# Substitutions in a minibinder against a SPOR domain-containing protein

The target is a SPOR domain-containing protein from Nostocales.

Target sequence: MTYIEKLNPWCIVRHFPNMQHQIVARFRHRSDAEAHSQVLHRLIPNATFTVIFNPAVEQAAQIRL

Starting binder sequence: SEEYVEALEELLKDYDAGELREFMKLVVEQVEEHGVDFERLRERIREKLKKKGKKLSSIEIAEIMADAFQEVLAEEERERRKNS

Here is the predicted structure of the unmutated complex.
């Protein structure tokens, strides 16, 4: 049996001063995350939003060089 | 502020808006931060939903809420400047 716990690996992250951040939404597809990020910026023009790949399994599933 | 989130959920109960709970929380946060009249915003959203019909994607609904908020905010800021 294949169990997929982490179906929504694309995150929108809101950045705050002092290097703090908050994940505000997750999506299955990158294009959905990017589209919603644009809407978030329309809602809050002075906030910073970025789209990142962050599977729900902490860091173990993603290796970056 | 939780009552405002519930009001937005009720407004959108007939739409495919299940993904938008966190977005609704952000809208309410902006309402409270800027002192926007929530009932004015709610009515503006209702008006925009009527124009667009019932077959809306979650992104289209989010756009409606964002546009409605910015319109009401701009109107209220203009009204405050006129009255001062």
């Amino acid at each position: 049996m294949t169990y997929i716990e982490k179906l929504n690996p694309w995150c929108i992250v809101r950045h705050f001063p002092n290097m703090q951040h908050q994940i505000v939404a997750r999506f299955r597809h990158r294009s959905d995350a990017e589209a919603h990020s644009q809407v978030l910026h329309r809602l809050i023009p002075n906030a910073t939003f970025t789209v990142i790949f962050n599977p729900a399994v902490e860091q173990a599933a993603q290796i970056r060089l | 502020s939780e009552e405002y989130v519930e009001a937005l959920e009720e407004l959108l109960k007939d739409y495919d808006a299940g993904e938008l709970r966190e977005f609704m929380k952000l809208v309410v946060e902006q309402v409270e931060e800027h002192g926007v009249d929530f009932e004015r915003l709610r009515e503006r959203i209702r008006e925009k939903l009527k124009k667009k019909g019932k077959k809306l994607s979650s992104i289209e609904i989010a756009e409606i809420m964002a546009d409605a908020f910015q319109e009401v905010l701009a109107e209220e800021e203009r009204e405050r400047r006129k009255n001062s």

All structures and outcomes described here come from computation, and none has been measured experimentally.

## Round 1

Changing binder Leu26 to Gly and Glu29 to Gln is strongly disfavored by the calculation. Both sit in helix 2, where Leu26 only grazes target Leu40 and Leu43, and position 29 has no lasting contact before or after. The binder shifts, gaining contacts with target Val24 and Phe27 while helix 4 loses several, including the salt bridge from its Glu63 to target Arg42. A mid-helix glycine may loosen helix 2, but neither substitution is tested alone. The starting design remains the current lead.

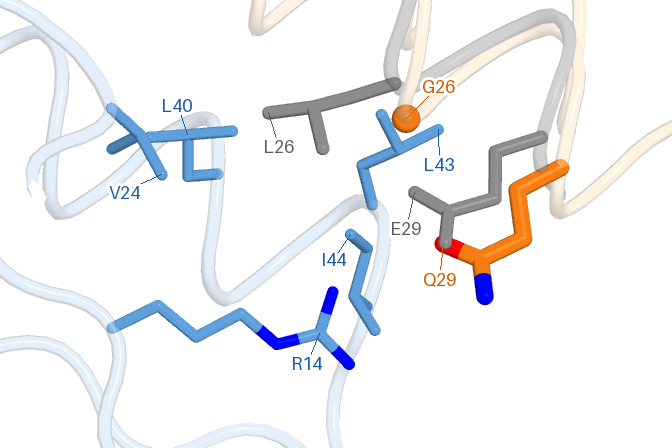
Leu26 to Gly and Glu29 to Gln near target Arg14, Leu40, Leu43 and Ile44, with old side chains gray, new ones orange and target residues blue. These views use one predicted model apiece and draw its polar contacts as dashes; the text counts only contacts that most of the models share.

## Round 2

Ala66 to Val, in binder helix 4, is predicted to be helpful. Alanine rests against target Arg42 and Leu43, and valine keeps both while also reaching Val39. Its extra methyl groups probably fill space against this largely nonpolar face of the target helix.

Binder Ser58 and Gln70 gain hydrogen bonds to target His36 and Arg42, respectively, although some other contacts disappear, including the salt bridge made by binder Glu63. The Val66 design becomes the current lead.

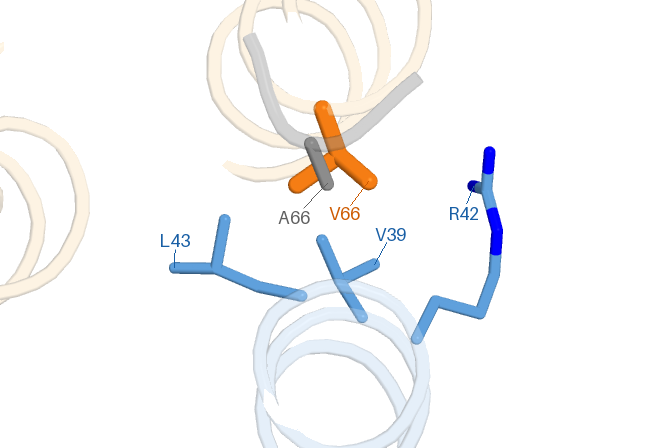
Ala66 to Val beside target Val39, Arg42 and Leu43.

## Round 3

Together, Gln30 to Tyr in helix 2 and Ala62 to Val in helix 4 are predicted to be very harmful. Tyr30 touches target Leu43 and Ile44 as glutamine does, and Val62 makes firmer contact with target Val39. However, binder Phe23 loses target Val39, and binder Val27 loses target Leu43. The added bulk may hold helix 2 away from the surface, though either substitution could be responsible. Neither is kept.

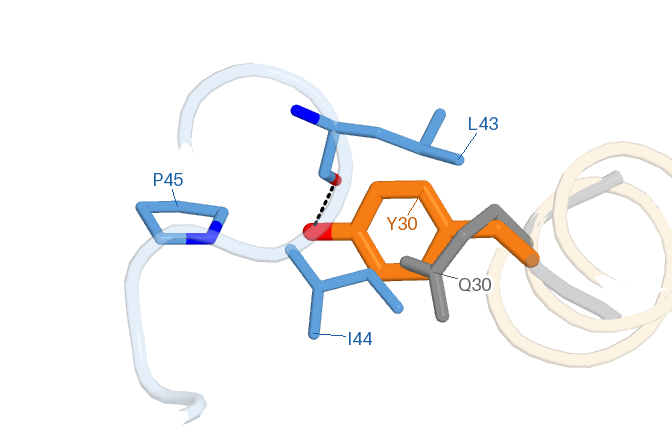
Gln30 to Tyr beside target Leu43, Ile44 and Pro45.

## Round 4

Leu26 to Lys, Gln30 to Phe and Phe69 to Tyr are, as a set, heavily disfavored. In the current lead, these binder residues together cover target Leu43 and Ile44. The variant cannot be placed reliably on the target, so there are no new contacts to interpret and no single substitution can be blamed. The current lead stands.

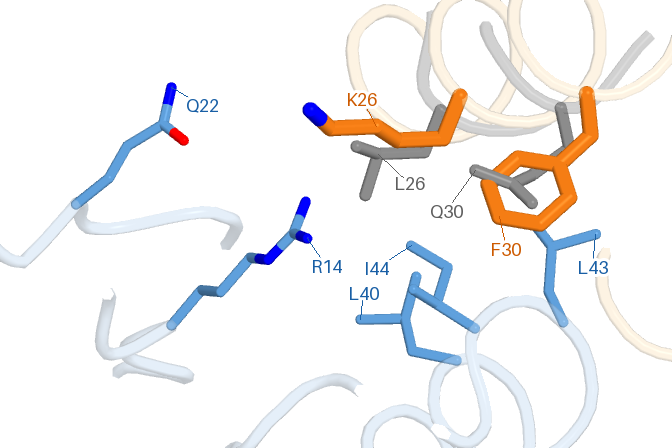
Leu26 to Lys and Gln30 to Phe, with target Arg14, Leu40, Leu43 and Ile44.

## Round 5

With Leu26 to Met, Gln30 to Arg and Asp67 to Glu, the calculation shows no clear preference. Met26 extends beyond target Ile44 to Val24, Leu40 and Phe49. Arg30 keeps the contacts of glutamine and adds a hydrogen bond to the backbone of target Leu43. In helix 4, however, Glu67 loses the aspartate's salt bridge to target Arg42, and binder Gln70 loses a hydrogen bond to the same arginine. Gains and losses may cancel, and the set is not adopted.

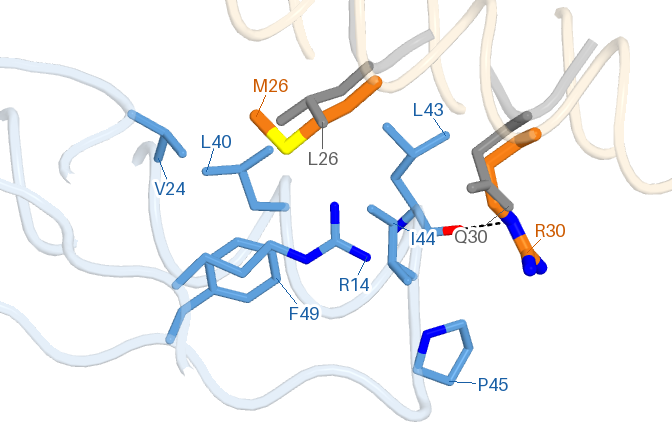
Leu26 to Met and Gln30 to Arg among target Val24, Leu40, Leu43, Ile44 and Phe49.

## Round 6

Tyr15 to His is predicted to be harmless, with no benefit either. Neither ring makes a lasting target contact from this binder loop, which probably explains the indifference. The current lead keeps Tyr15.

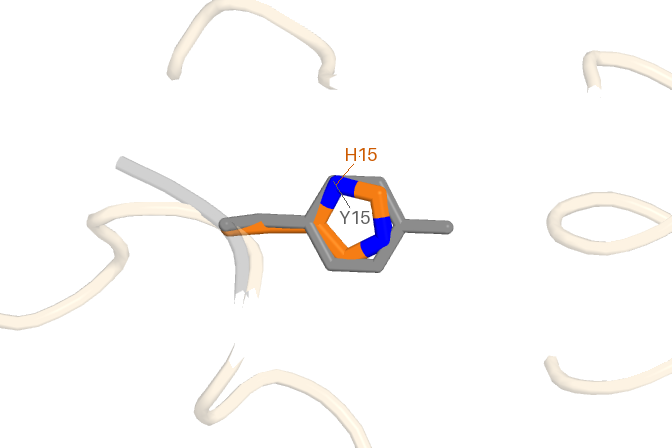
Tyr15 to His, with no target residue near enough to show.

## Round 7

Glu22 to Ala and Glu29 to Arg, both in helix 2, come out about neutral in the calculation. Alanine still touches target Val24, suggesting that this contact needs no carboxylate. Arg29 replaces a salt bridge to target Arg14 with two neighboring positive charges. That would normally be costly, so the bridge may contribute little. Neither substitution is carried forward.

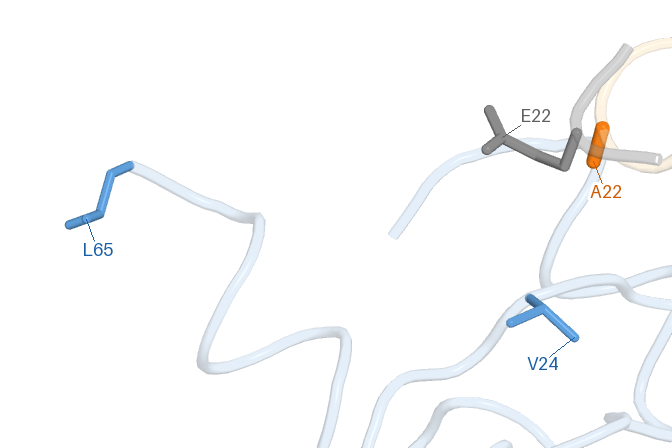
Glu22 to Ala with target Val24 and Leu65.

## Round 8

The combination of Glu19 to Asp, Leu20 to Phe and Ile59 to Gly is predicted to be harmful. Binder positions 19 and 20 give up only glancing contacts. Ile59, in helix 4, lies against target Ala35, His36 and Val39, and glycine holds none of them. Target His36 also loses its hydrogen bond with binder Ser58, while gaining contact with binder Phe23. Removing the isoleucine side chain is the likeliest cause, although it is not isolated. The current lead is unchanged.

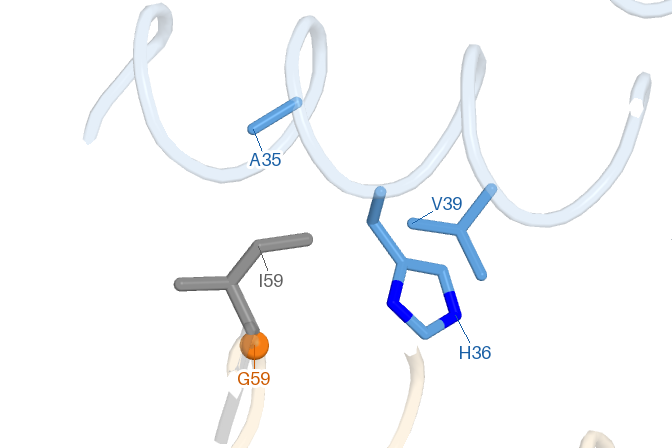
Ile59 to Gly opposite target Ala35, His36 and Val39.

## Round 9

On its own, Gln30 to Tyr is strongly disfavored by the calculation. Both side chains touch target Leu43 and Ile44, so the contacts do not explain the drop. One possibility is that a rigid ring fits here less well than flexible glutamine or arginine. This substitution could by itself account for the result of round 3, and Gln30 stays.

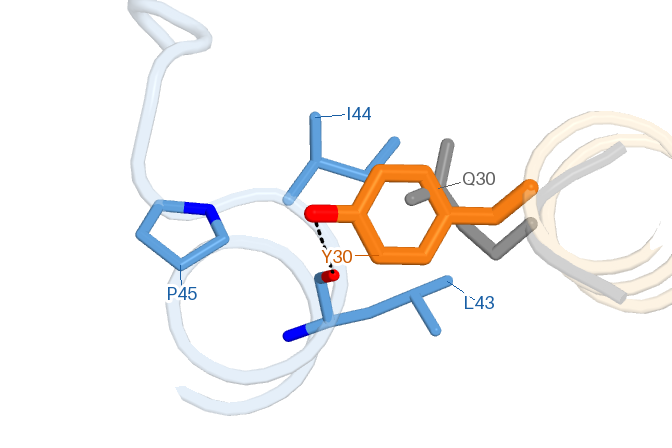
Gln30 to Tyr next to target Leu43, Ile44 and Pro45.

## Round 10

Pairing Gln30 to Tyr with Gln70 to Tyr is predicted to do considerable harm. Tyr30 retains target Ile44, but both it and binder Val27 lose target Leu43. In helix 4, Tyr70 trades the glutamine's hydrogen bonds with target Arg42 for packing and a backbone hydrogen bond at target Leu43. The second tyrosine does not rescue the first, and its own effect is unclear. Both are discarded.

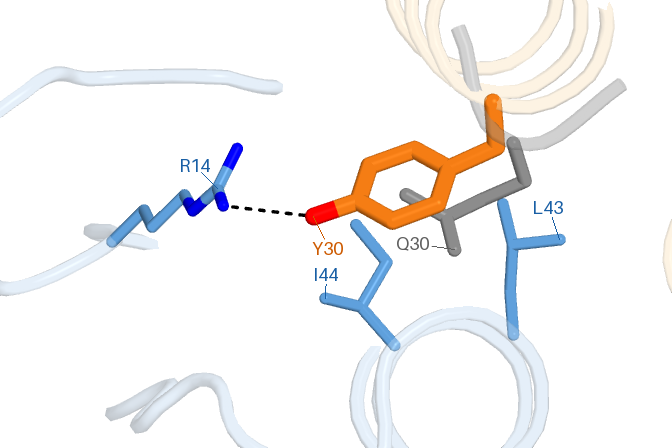
Gln30 to Tyr with target Arg14, Leu43 and Ile44.

## Round 11

Phe23 to Tyr, Leu26 to Val and Ser58 to Leu are sharply disfavored as a group. Tyr23 keeps target Val39 and Leu40 and adds hydrogen bonds to target His36, whereas Leu58 cannot make the serine's bond to that histidine. Val26 touches target Leu43 as well as Ile44, while binder Val27 loses its hold on that leucine. Burying a hydroxyl or placing a β-branched residue at position 26 might cost more than the new bonds return, but the causes cannot be separated. None of the three is retained.

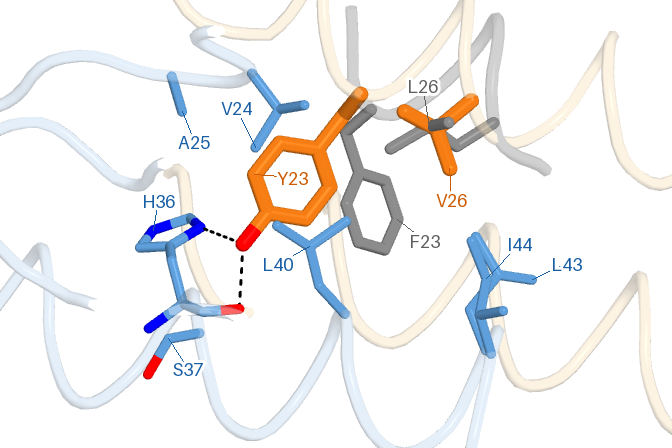
Phe23 to Tyr and Leu26 to Val near target His36, Leu40, Leu43 and Ile44.

## Round 12

For Val27 to Gly with Gln30 to Phe, the predicted harm is large. Both original helix 2 residues lean on target Leu43. Glycine scarcely reaches it, and Phe30 keeps only target Ile44. Uncovering the leucine is a plausible cause, and the result also fits the poor showing of every variant with a ring at binder position 30. The current lead stays in place.

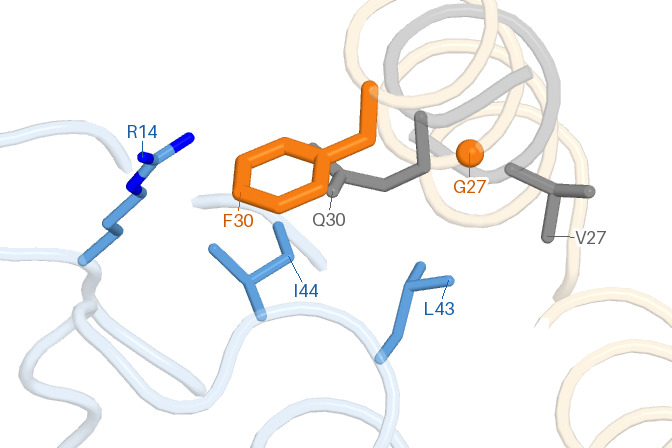
Val27 to Gly and Gln30 to Phe near target Arg14, Leu43 and Ile44.

## Round 13

Leu26 to Lys and Ala62 to Lys are predicted to be harmless together. Lys26 contacts target Val24 and Leu40 instead of Ile44, presumably through its hydrocarbon stem, which makes it a less likely sole cause of the round 4 result. Lys62 forms a hydrogen bond to target His36 as binder Ser58 loses its own, and binder Val66 loses target Val39. These exchanges appear to balance, and the lysines are not kept.

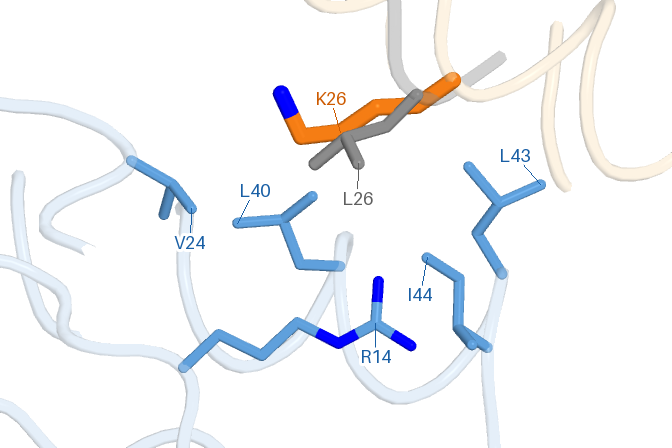
Leu26 to Lys among target Val24, Leu40, Leu43 and Ile44.

## Round 14

Tyr4 to Arg is neither favored nor disfavored. This helix 1 position has no persistent target contact with either side chain, so the added charge probably has little to act on. The current lead retains Tyr4.

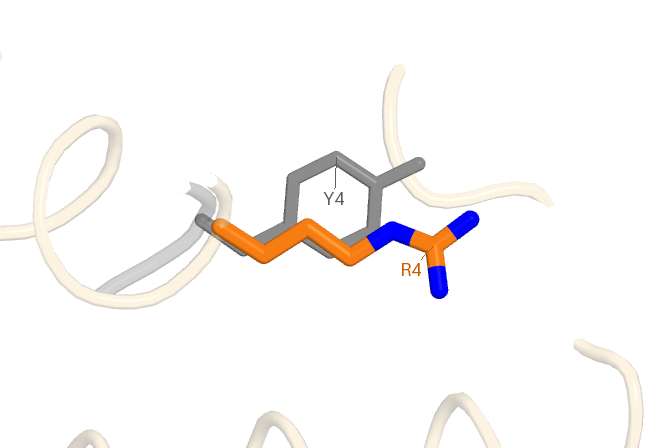
Tyr4 to Arg, with no target residue within drawing range.

## Round 15

Combining Tyr4 to Arg, Lys55 to Arg and Ile59 to Leu leaves the prediction essentially unchanged. Binder position 4 and loop position 55 remain out of steady contact. Leu59 keeps target Ala35 and His36 but not Val39. Set beside round 8, this suggests that a substantial aliphatic side chain matters more here than its branching. The set is not carried forward.

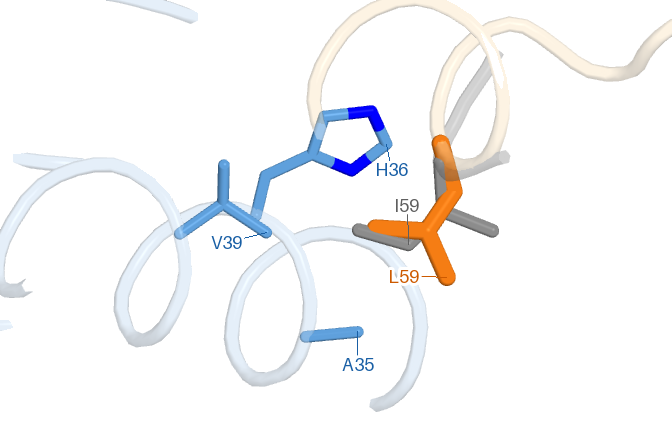
Ile59 to Leu opposite target Ala35, His36 and Val39.

## Round 16

Phe23 to Leu, Lys25 to Arg and Glu33 to Gln, all in helix 2, are favored by the calculation. Phe23 sits against target Val39 and Leu40, whereas leucine only brushes target Leu40 and Leu43. Binder positions 25 and 33 have no lasting contact in either design, so the contacts do not explain the gain. A smaller residue at 23 might ease the fit, or the altered charge might help. All three enter the current lead.

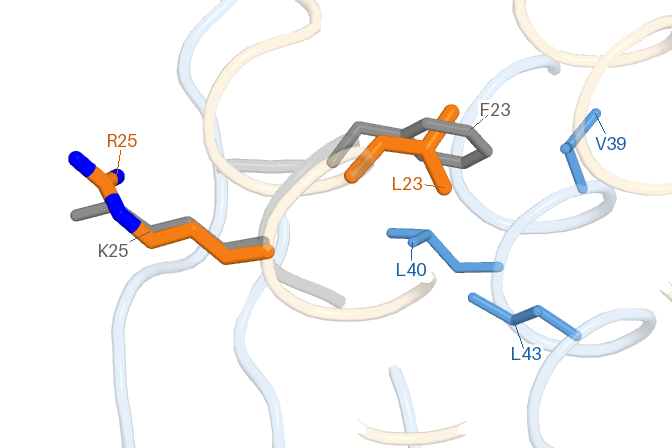
Phe23 to Leu and Lys25 to Arg, with target Val39, Leu40 and Leu43.

## Round 17

Glu22 to Gly together with Ile59 to Leu is predicted to be helpful. Leu59 touches target Ala35 and His36, just as isoleucine does in the current lead. Gly22 largely gives up target Val24, but binder Leu26 now reaches target Val24 and Phe49, and binder Leu23 settles against target Leu40. Removing a side chain early in helix 2 may let these leucines move closer. The neutral result with Leu59 in round 15 points toward the glycine, although the different background leaves that unproven. Both substitutions are kept.

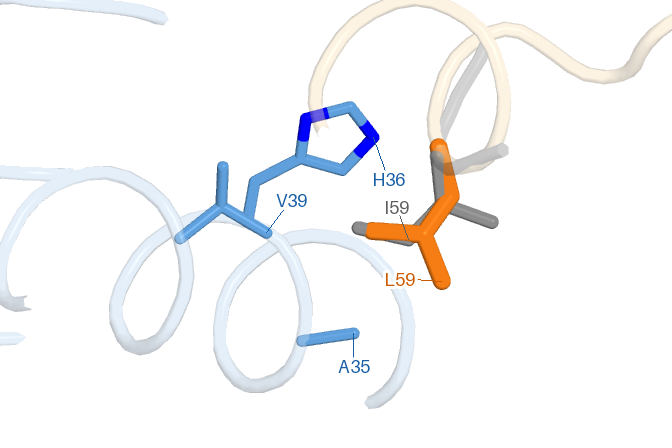
Ile59 to Leu beside target Ala35, His36 and Val39.

## The final design

The best design is that of round 17, which the calculation strongly favors over the start and models with a confident interface. It carries Glu22 to Gly, Phe23 to Leu, Lys25 to Arg, Glu33 to Gln, Ile59 to Leu and Ala66 to Val.

Final binder sequence: SEEYVEALEELLKDYDAGELRGLMRLVVEQVEQHGVDFERLRERIREKLKKKGKKLSSLEIAEIMVDAFQEVLAEEERERRKNS

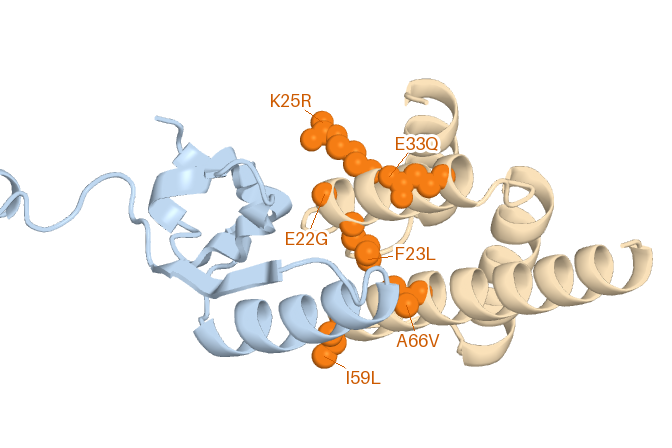
The whole final complex, with the target pale blue, the binder pale orange and side chains that differ from the start as orange spheres.

## What this target wants from a binder

The predictions favor medium-sized aliphatic side chains on binder helices 2 and 4, covering the target from Ala35 to Ile44. Binder Val66, the only gain traced to a single substitution, meets target Val39, Arg42 and Leu43, and binder Val27 and Phe69 flank that same leucine. Binder Leu23 covers target Leu40, while binder Leu26 spans target Val24, Ile44 and Phe49. Leucine or isoleucine at position 59 suits target Ala35 and His36.

The favored design also keeps polar partners around this patch: binder Asp67 and Gln70 for target Arg42, and binder Ser58 for target His36. The salt bridge from binder Glu29 to target Arg14 appears dispensable. Position 30 does best with a flexible polar residue, either glutamine or, in the one combination tried, arginine.

The clearest thing to avoid is an aromatic ring at binder position 30. Glycine at 26, 27 or 59 appears only in disfavored combinations, although it is accepted at 22. Extra hydrogen bonds or contacts do not by themselves ensure better predicted binding.